Biochemist: This site on a gammaproteobacterial fimbrial protein mixes greasy side chains, charged groups and strand backbone. How does a nanobody cover the nonpolar parts while satisfying the polar ones?

The target sequence: MKIRSPLLYLFLATTLIAFSAGATTTTIRVSGEILPETCDINTDNLNQDIDLGEYSVTDFPTAGSVTKMVPFSLEMTNCTAGISAAKMRFSGTSLNSTIFALQGGGGDIGLELLNAGGQPLVPGALNRYTLNGGDNTLSFSMRLKSVKSSVTPGDLSATIFMDIEYE

The starting nanobody: QVQLVESGGGLVQAGGSLRLSCAASGIVDLINANGWYRQAPGKERELVAGILTDGSRTYYADSVKGRFTISRDNAKNTVYLQMNSLKPEDTAVYYCAAYVNTKKFSTYWGQGTQVTVSS

A model of the two together, with the target as the first chain:
Amino acid sequence: MKIRSPLLYLFLATTLIAFSAGATTTTIRVSGEILPETCDINTDNLNQDIDLGEYSVTDFPTAGSVTKMVPFSLEMTNCTAGISAAKMRFSGTSLNSTIFALQGGGGDIGLELLNAGGQPLVPGALNRYTLNGGDNTLSFSMRLKSVKSSVTPGDLSATIFMDIEYE
Amino acid sequence: QVQLVESGGGLVQAGGSLRLSCAASGIVDLINANGWYRQAPGKERELVAGILTDGSRTYYADSVKGRFTISRDNAKNTVYLQMNSLKPEDTAVYYCAAYVNTKKFSTYWGQGTQVTVSS
């Protein structure tokens, strides 16, 4: 529930009489409760369609060929006091057990998400990250990976959903 | 600040249907996607279906593909999950999620609605 209601704001705006000024000693009370387990996370590339562009077929000479890793990070700020971990899951259509499927590309190439240690983030798997006091940065990377010995050029995109639960 | 309220859960026999609703309020213009998750007793919460707010892309878990349909009414800021051909393994608390991905990414959750499918 919001701390302030739109109706209350609208009422204040419409009366502009505002004499009230602080003449009324009674404060506005907002009843409701915000769930306490959240952090702000700053990233533009999550839970939306990611445009991966076109790639040269010569970048994928054999099955298992990979592109350069592209880093991304989640910067977690303003966390509710008492949070000590985040459990995170990346969900989407899988191409195989460790690779996300793409729109476009004919199933020859997938998207591999990697943790900071270079291990694949398995589609749909829940992973736990310890959070320290203050701000935290969780580091990841992504790359394309071929699953066939030849690939078809085309426009590639992916839709990946991320969810978070805090401890 | 986004608040989500789920409704439409209940008890239904296998093979039946339910339609879940999730109404959003607050700073709803910043929502870029919605999801429906479920959590069965003793299991982790899982994404069941997802939708971008422009309706261009949807996601379905393999276990529900062909049976469930996610949709969104942008004028009402409400997301729906039509659940058909329900099975006992669909029994869970279903949670609505809203994703805000602008300057800050935030995931907002509803309170959950129970779906129970009897055999």

Structural biologist: The structures and the effects on binding are all computed from a predicted interface, not measured. Numbering runs sequentially along each chain, with no antibody scheme, and every substitution is in the nanobody.

Biochemist: Is there any binding penalty from Thr107 to Gln?

Structural biologist: None; it brings a large predicted bonus. Thr107, in CDR3, has no steady contact, whereas Gln packs against target Ile164 and hydrogen-bonds to its backbone. The longer side chain probably lets an amide reach a strand that the hydroxyl cannot. Binder Arg45 also comes near the like-charged target Arg89. This variant becomes the working design.

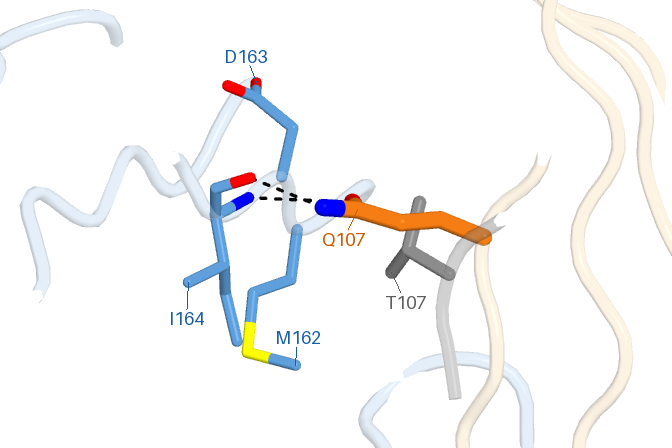
Thr107 to Gln, with the old side chain gray, the new one orange, and target Met162, Asp163 and Ile164 blue. Throughout, dashed lines are the polar contacts of just the one model drawn; the discussion ignores those that don't recur across predictions.

Biochemist: What is the verdict on Arg57 to Tyr, Asn101 to Thr and Phe105 to Trp together: tighter, looser or the same?

Structural biologist: Tighter, by prediction. In CDR2, Tyr57 still lies against target Gln103 and Thr159, trades a hydrogen bond with Ser157 for one with Thr93, and reaches Phe161. In CDR3, Thr101 gives up a few glancing contacts. Trp105 keeps the backbone pairing with target Ile41 and the packing against Ile41 and Met162, and its larger ring adds Thr43 and Ile164. The pose shifts, and no single substitution can claim the credit. All three carry forward.

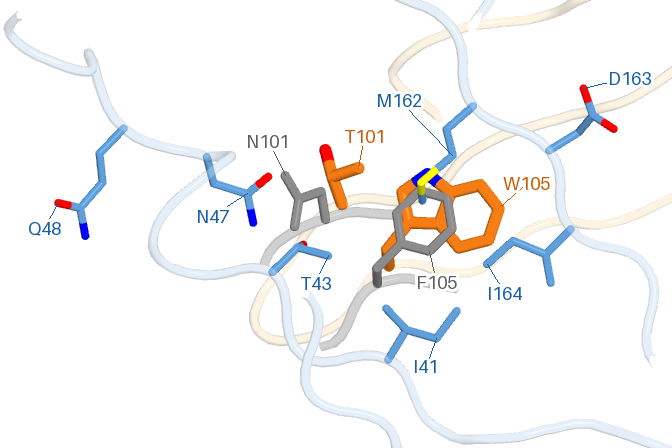
Phe105 to Trp and Asn101 to Thr, with target Ile41, Thr43, Gln48, Met162 and Ile164.

Biochemist: Is Gly50 to Arg likely to make the binder stickier?

Structural biologist: No, it is predicted to be far less sticky. Gly50, in CDR2, only grazes target Phe161, and with Arg no reliable pose emerges. I infer that a long, charged side chain has no room there.

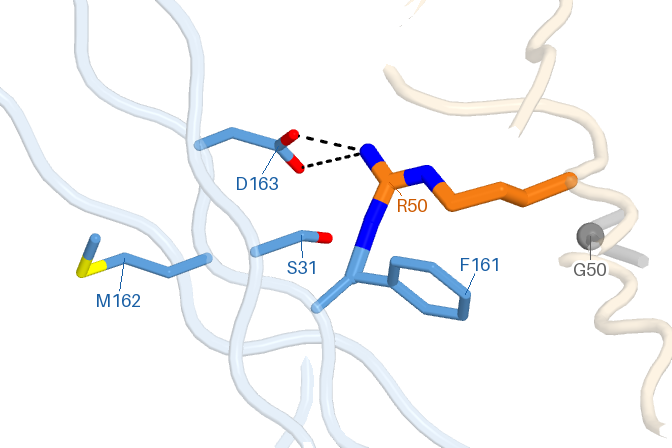
Gly50 to Arg, with target Ser31, Phe161, Met162 and Asp163.

Biochemist: Is Trp105 to Tyr deleterious?

Structural biologist: Yes, modelled binding suffers. Tyr still meets target Ile41, Thr43 and Met162, but the pose shifts, and both the Ile164 contact and the backbone hydrogen bond to Ile41 disappear. The broader indole seems to span this nonpolar patch better, and Trp stays.

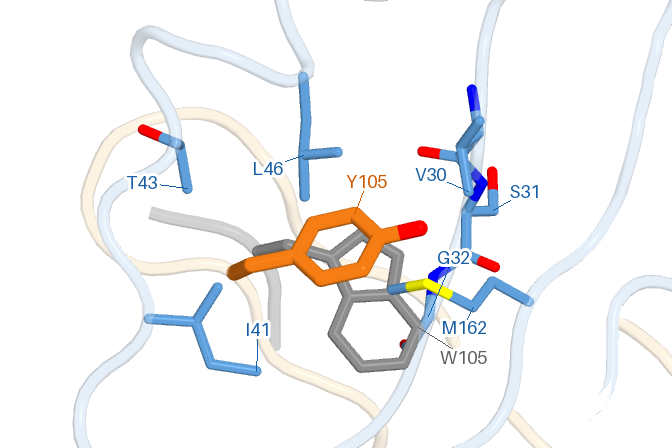
Trp105 to Tyr, with the old binder laid onto the new pose beside target Ile41, Thr43 and Met162.

Biochemist: Would a Thr101 to Tyr variant outcompete the working design?

Structural biologist: No, it is expected to lose. Where Thr has no steady partner, Tyr rests against target Asn47 and Gln48 and hydrogen-bonds to the Gln48 backbone. But the nanobody adopts a different pose, so accommodating the ring may compromise the overall fit.

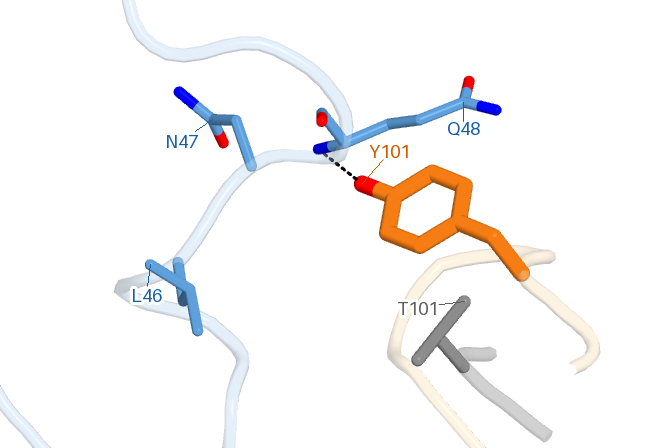
Thr101 to Tyr, with target Leu46, Asn47 and Gln48.

Biochemist: Could Gly50 to Asn cost the binder some grip?

Structural biologist: Yes, the predicted grip loosens greatly. Asn50 and binder Leu52 both settle against target Phe161, while framework Leu47 loses target Ser91 and Phe161. A new salt bridge from binder Glu44 to target Lys87 does not compensate. The added side chain appears to crowd out Leu47.

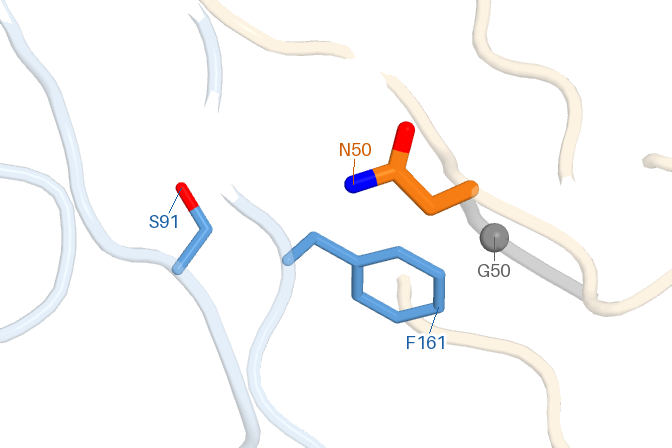
Gly50 to Asn, with target Ser91 and Phe161.

Biochemist: Does Tyr59 to Val carry a penalty?

Structural biologist: Yes, a large computed one. Tyr59, in CDR2, covers target Gly92, Thr93 and Phe161. Val keeps Gly92 and Phe161 but loses Thr93, and the pose shifts. A short, branched side chain probably cannot replace the ring's broad face.

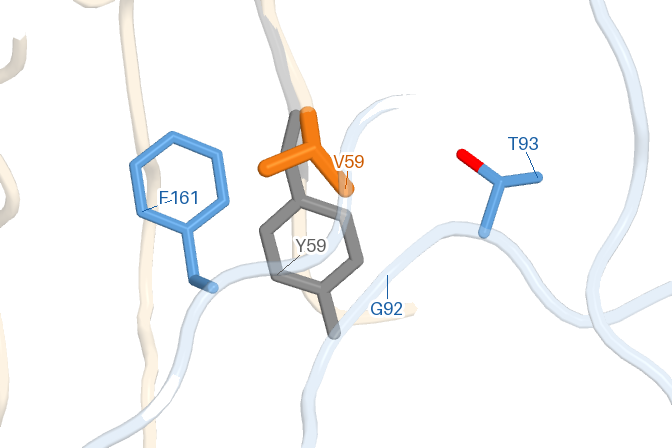
Tyr59 to Val, with target Gly92, Thr93 and Phe161.

Biochemist: Is binding tighter, looser or the same with Tyr99 to Phe?

Structural biologist: Predicted tighter, so Phe99 joins the working design. Either ring at this CDR3 position just brushes target Phe161 and Met162, so the contacts do not explain the gain. Perhaps removing the hydroxyl spares the cost of burying a polar group.

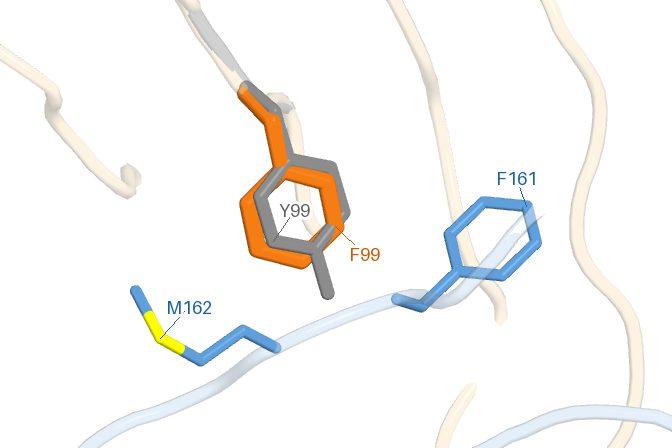
Tyr99 to Phe, with target Phe161 and Met162.

Biochemist: Would Phe99 to Ala, Lys104 to Leu and Trp105 to Ala together make it stickier?

Structural biologist: No, far less sticky in the prediction. Ala99 has no steady contact. Leu104, in CDR3, gives up the salt bridge to target Asp40 and touches Asn42. Ala105 keeps its backbone bond and packing with target Ile41 but loses Met162 and Ile164. As the pose shifts, binder Tyr37 loses its hydrogen bond to target Asp163, and binder Gln107 leaves target Ile164 for the Gly32 backbone. Lost aromatic surface is a plausible cause, though the substitutions cannot be separated.

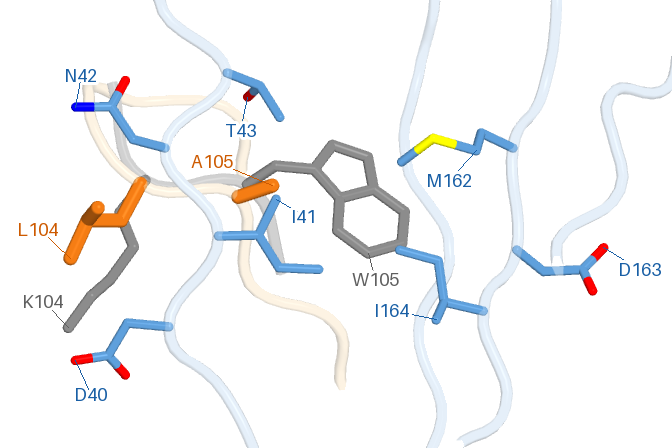
Trp105 to Ala and Lys104 to Leu, with target Asp40, Ile41, Asn42, Met162 and Ile164.

Biochemist: Is Gly50 to Pro harmful to binding?

Structural biologist: Yes, it is computed to be deleterious. Pro presses against target Phe161, as binder Ala33 now does, and binder Glu44 gains target Lys87 and Leu126. However, binder Leu47 again loses target Ser91 and Phe161, and binder Tyr59 loses target Thr93. Even a compact, nonpolar residue seems to intrude here.

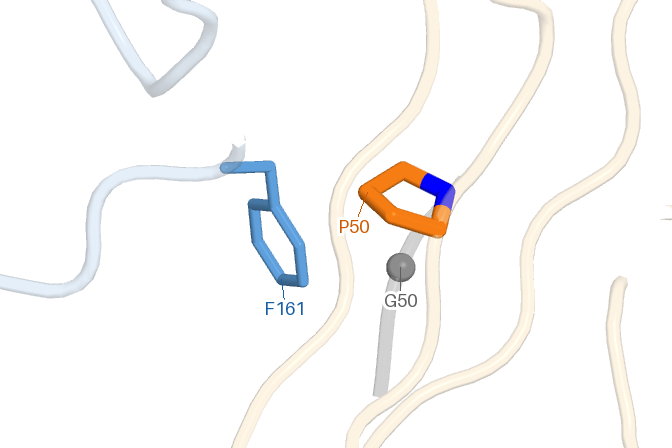
Gly50 to Pro, with target Phe161.

Biochemist: With Phe99 now in place, would Thr101 to Tyr outcompete the working design?

Structural biologist: No, it is again predicted to lose. Thr skims target Gln48, while Tyr this time finds no lasting partner. The pose shifts, and target Thr43 gains contact with binder Trp105 but loses its backbone pairing with binder Lys103. The bulky ring may disturb how the loop lies.

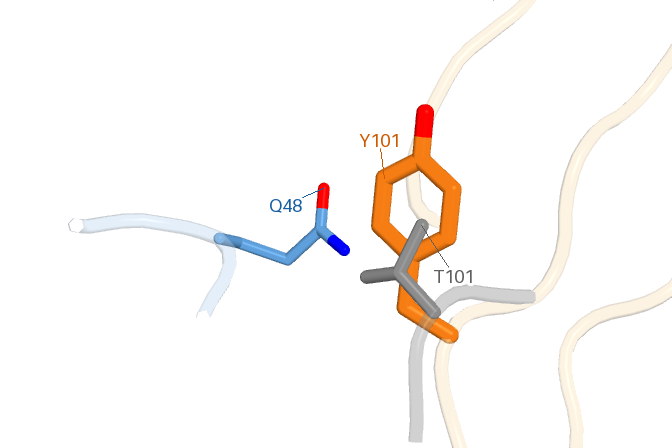
Thr101 to Tyr, with target Gln48.

Biochemist: Could Gly50 to Glu, Leu52 to Met and Tyr57 to Phe together weaken the grip?

Structural biologist: Yes, the modelled grip loosens sharply. In the working design, Leu52 and Tyr57 both lean on target Thr159, and Tyr57 also on target Gln103. This CDR2 variant cannot be placed with confidence, so there are no new contacts to compare. The other results at position 50 make Glu a suspect, but it is not isolated here.

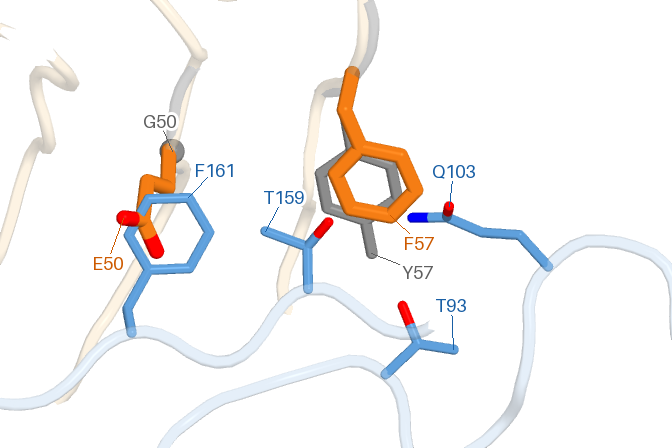
Tyr57 to Phe and Gly50 to Glu, laid onto the earlier design's pose beside target Thr93, Gln103, Thr159 and Phe161.

Biochemist: Any penalty from Phe99 to Arg?

Structural biologist: Yes, a heavy predicted penalty. Arg leaves target Phe161 and Met162 to hydrogen-bond with Ser31 and the Gly32 backbone. In the shifted pose, target Ile164 loses its packing with binder Trp105 and its hydrogen bond with binder Gln107, and binder Leu47 loses target Ser91. Finding polar partners for the charge seems to come at the expense of the existing interface.

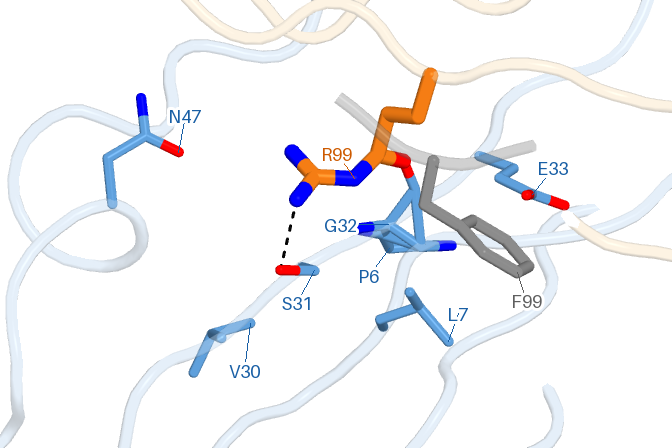
Phe99 to Arg, with target Val30, Ser31, Gly32 and Glu33.

Biochemist: What is your verdict on Leu52 to Tyr?

Structural biologist: Looser, as computed. Tyr keeps the contact with target Thr159, adds Gln48 and Phe161, and hydrogen-bonds to the backbones of Gln48 and Ile160. Binder Tyr57 also gains a hydrogen bond to target Thr93. These richer contacts do not account for the decline, and Leu stays.

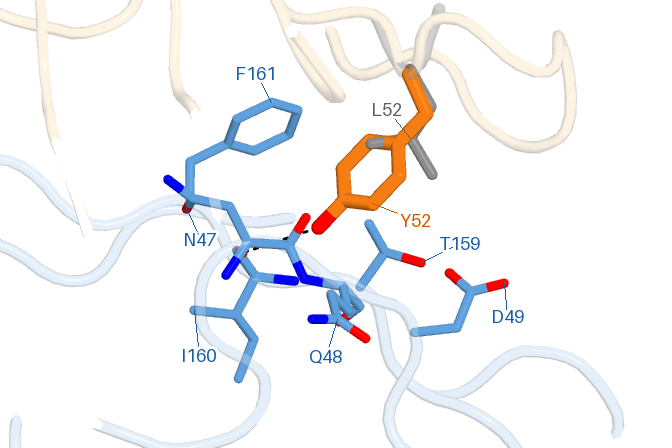
Leu52 to Tyr, with target Gln48, Thr159, Ile160 and Phe161.

Biochemist: Is a variant with Tyr57 to Val, Phe99 to Tyr and Lys104 to Arg likely to be stickier?

Structural biologist: No, it is expected to be much less sticky. Val57 loses target Gln103 and Thr159, Tyr99 meets target Phe161, and Arg104 keeps the salt bridge to target Asp40 without the packing. The pose shifts, and binder Leu52, Tyr59 and Gln107 stop packing against target Thr159, Phe161 and Ile164, respectively. Tyr99 reverses an earlier gain, but the blame may be shared.

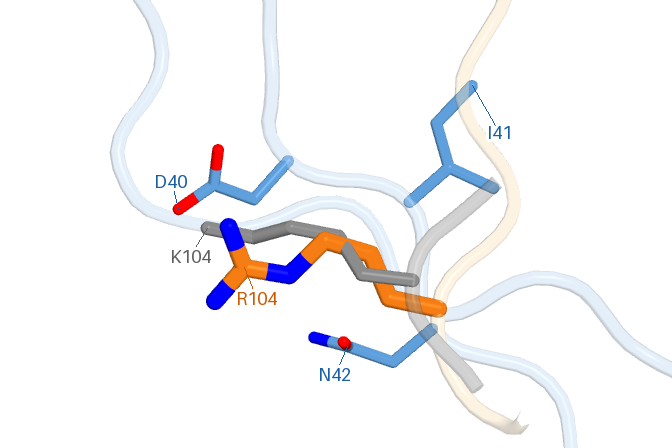
Lys104 to Arg, with target Asp40, Ile41 and Asn42.

Biochemist: Is Lys104 to Tyr deleterious?

Structural biologist: No, it is predicted to be about neutral. The salt bridge goes, but in a shifted pose the ring lies along target Asp40, Ile41 and Asn42, and the backbone of binder Lys103 gains a hydrogen bond to target Thr43. These contacts may offset the lost charge pair. The working design keeps Lys.

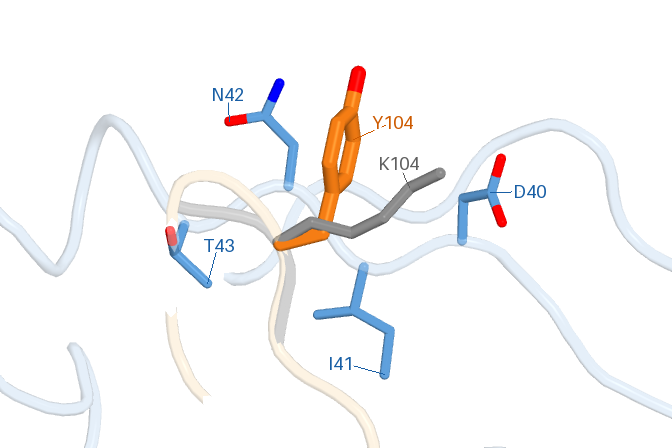
Lys104 to Tyr, with the old binder laid onto the new pose beside target Asp40, Ile41, Asn42 and Thr43.

Biochemist: Would a variant with Val28 to Thr, Thr101 to Leu and Lys104 to Arg outcompete the working design?

Structural biologist: Plausibly not; the predictions have them evenly matched. Neither residue at position 28, in CDR1, holds a target contact. Leu101 reaches target Thr43, and Arg104 preserves both the packing and the salt bridge with target Asp40. Binder Trp105 also picks up target Asp163, yet there is no clear net gain, and none of these substitutions is kept.

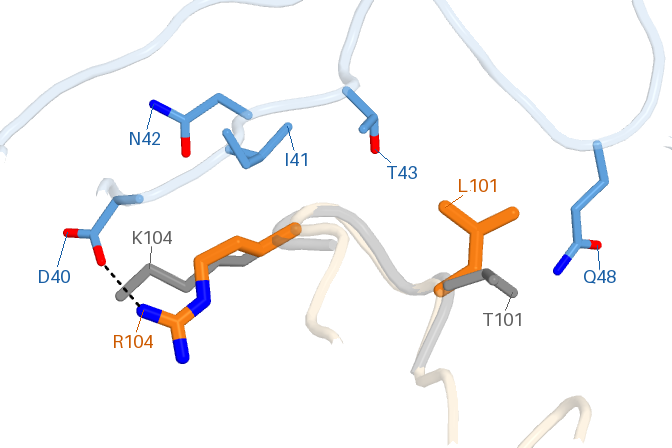
Lys104 to Arg and Thr101 to Leu, with target Asp40, Asn42, Thr43 and Gln48.

Biochemist: Could Phe99 to Asn cost some grip?

Structural biologist: Yes, the predicted grip loosens. Asn only grazes target Met162, and the pose shifts. Target Asp163 swaps its hydrogen bond with binder Tyr37 for a salt bridge with binder Arg45, and binder Gln107 loses its hydrogen bond to target Ile164. Despite its light contacts, a nonpolar ring at 99 may help seat its neighbours.

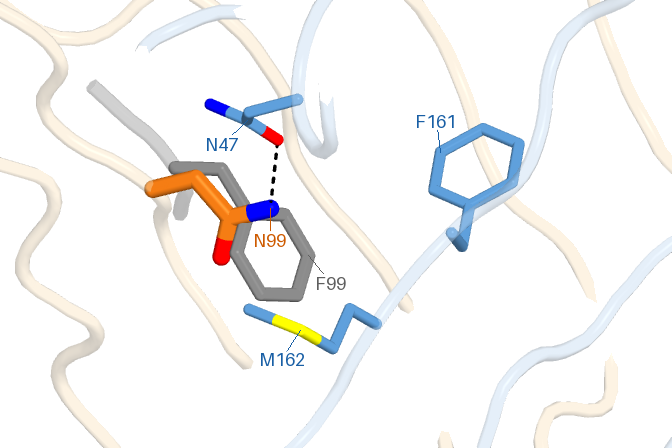
Phe99 to Asn, with target Asn47, Phe161 and Met162.

Biochemist: Which design comes out best overall?

Structural biologist: The one carrying Arg57 to Tyr, Tyr99 to Phe, Asn101 to Thr, Phe105 to Trp and Thr107 to Gln. Its interface is confidently modelled, and its predicted binding is far better than that of the starting nanobody.

Its sequence: QVQLVESGGGLVQAGGSLRLSCAASGIVDLINANGWYRQAPGKERELVAGILTDGSYTYYADSVKGRFTISRDNAKNTVYLQMNSLKPEDTAVYYCAAFVTTKKWSQYWGQGTQVTVSS

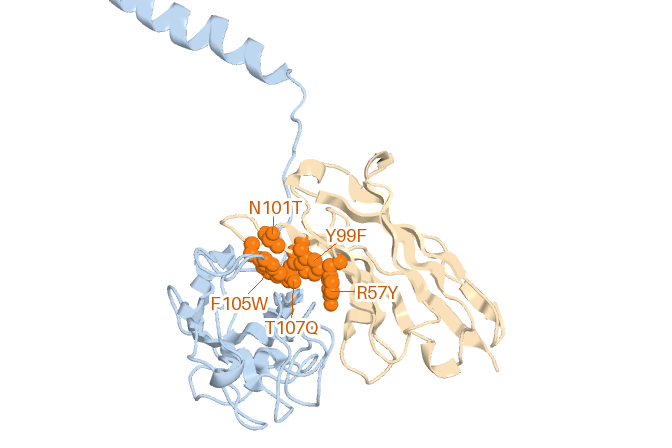
The whole final complex, with the target pale blue, the binder pale orange, and side chains that differ from the start as orange spheres.

Biochemist: So what does this target want from a binder?

Structural biologist: The predictions favor a CDR3 that combines backbone hydrogen bonds with nonpolar cover. Gln107, the clearest single gain, bonds to the backbone of target Ile164. Trp105 spans target Ile41, Met162 and Ile164, and the binder's main chain at 103 and 105 pairs with target Thr43 and Ile41. Phe is the best residue tried at 99. Position 104 is more forgiving, since Tyr does about as well as the Lys that pairs with target Asp40.

Elsewhere they favor keeping binder Leu47 and Tyr59 against target Phe161, with Gly at 50 to leave room. Binder Leu52 and Tyr57 cover target Thr159, while framework Tyr37 and Trp109 meet target Asp163. They argue against a side chain at 50, smaller residues at 59 or 105, polar or charged groups at 99, and Tyr at 52 or 101, even when the substitution makes new contacts of its own.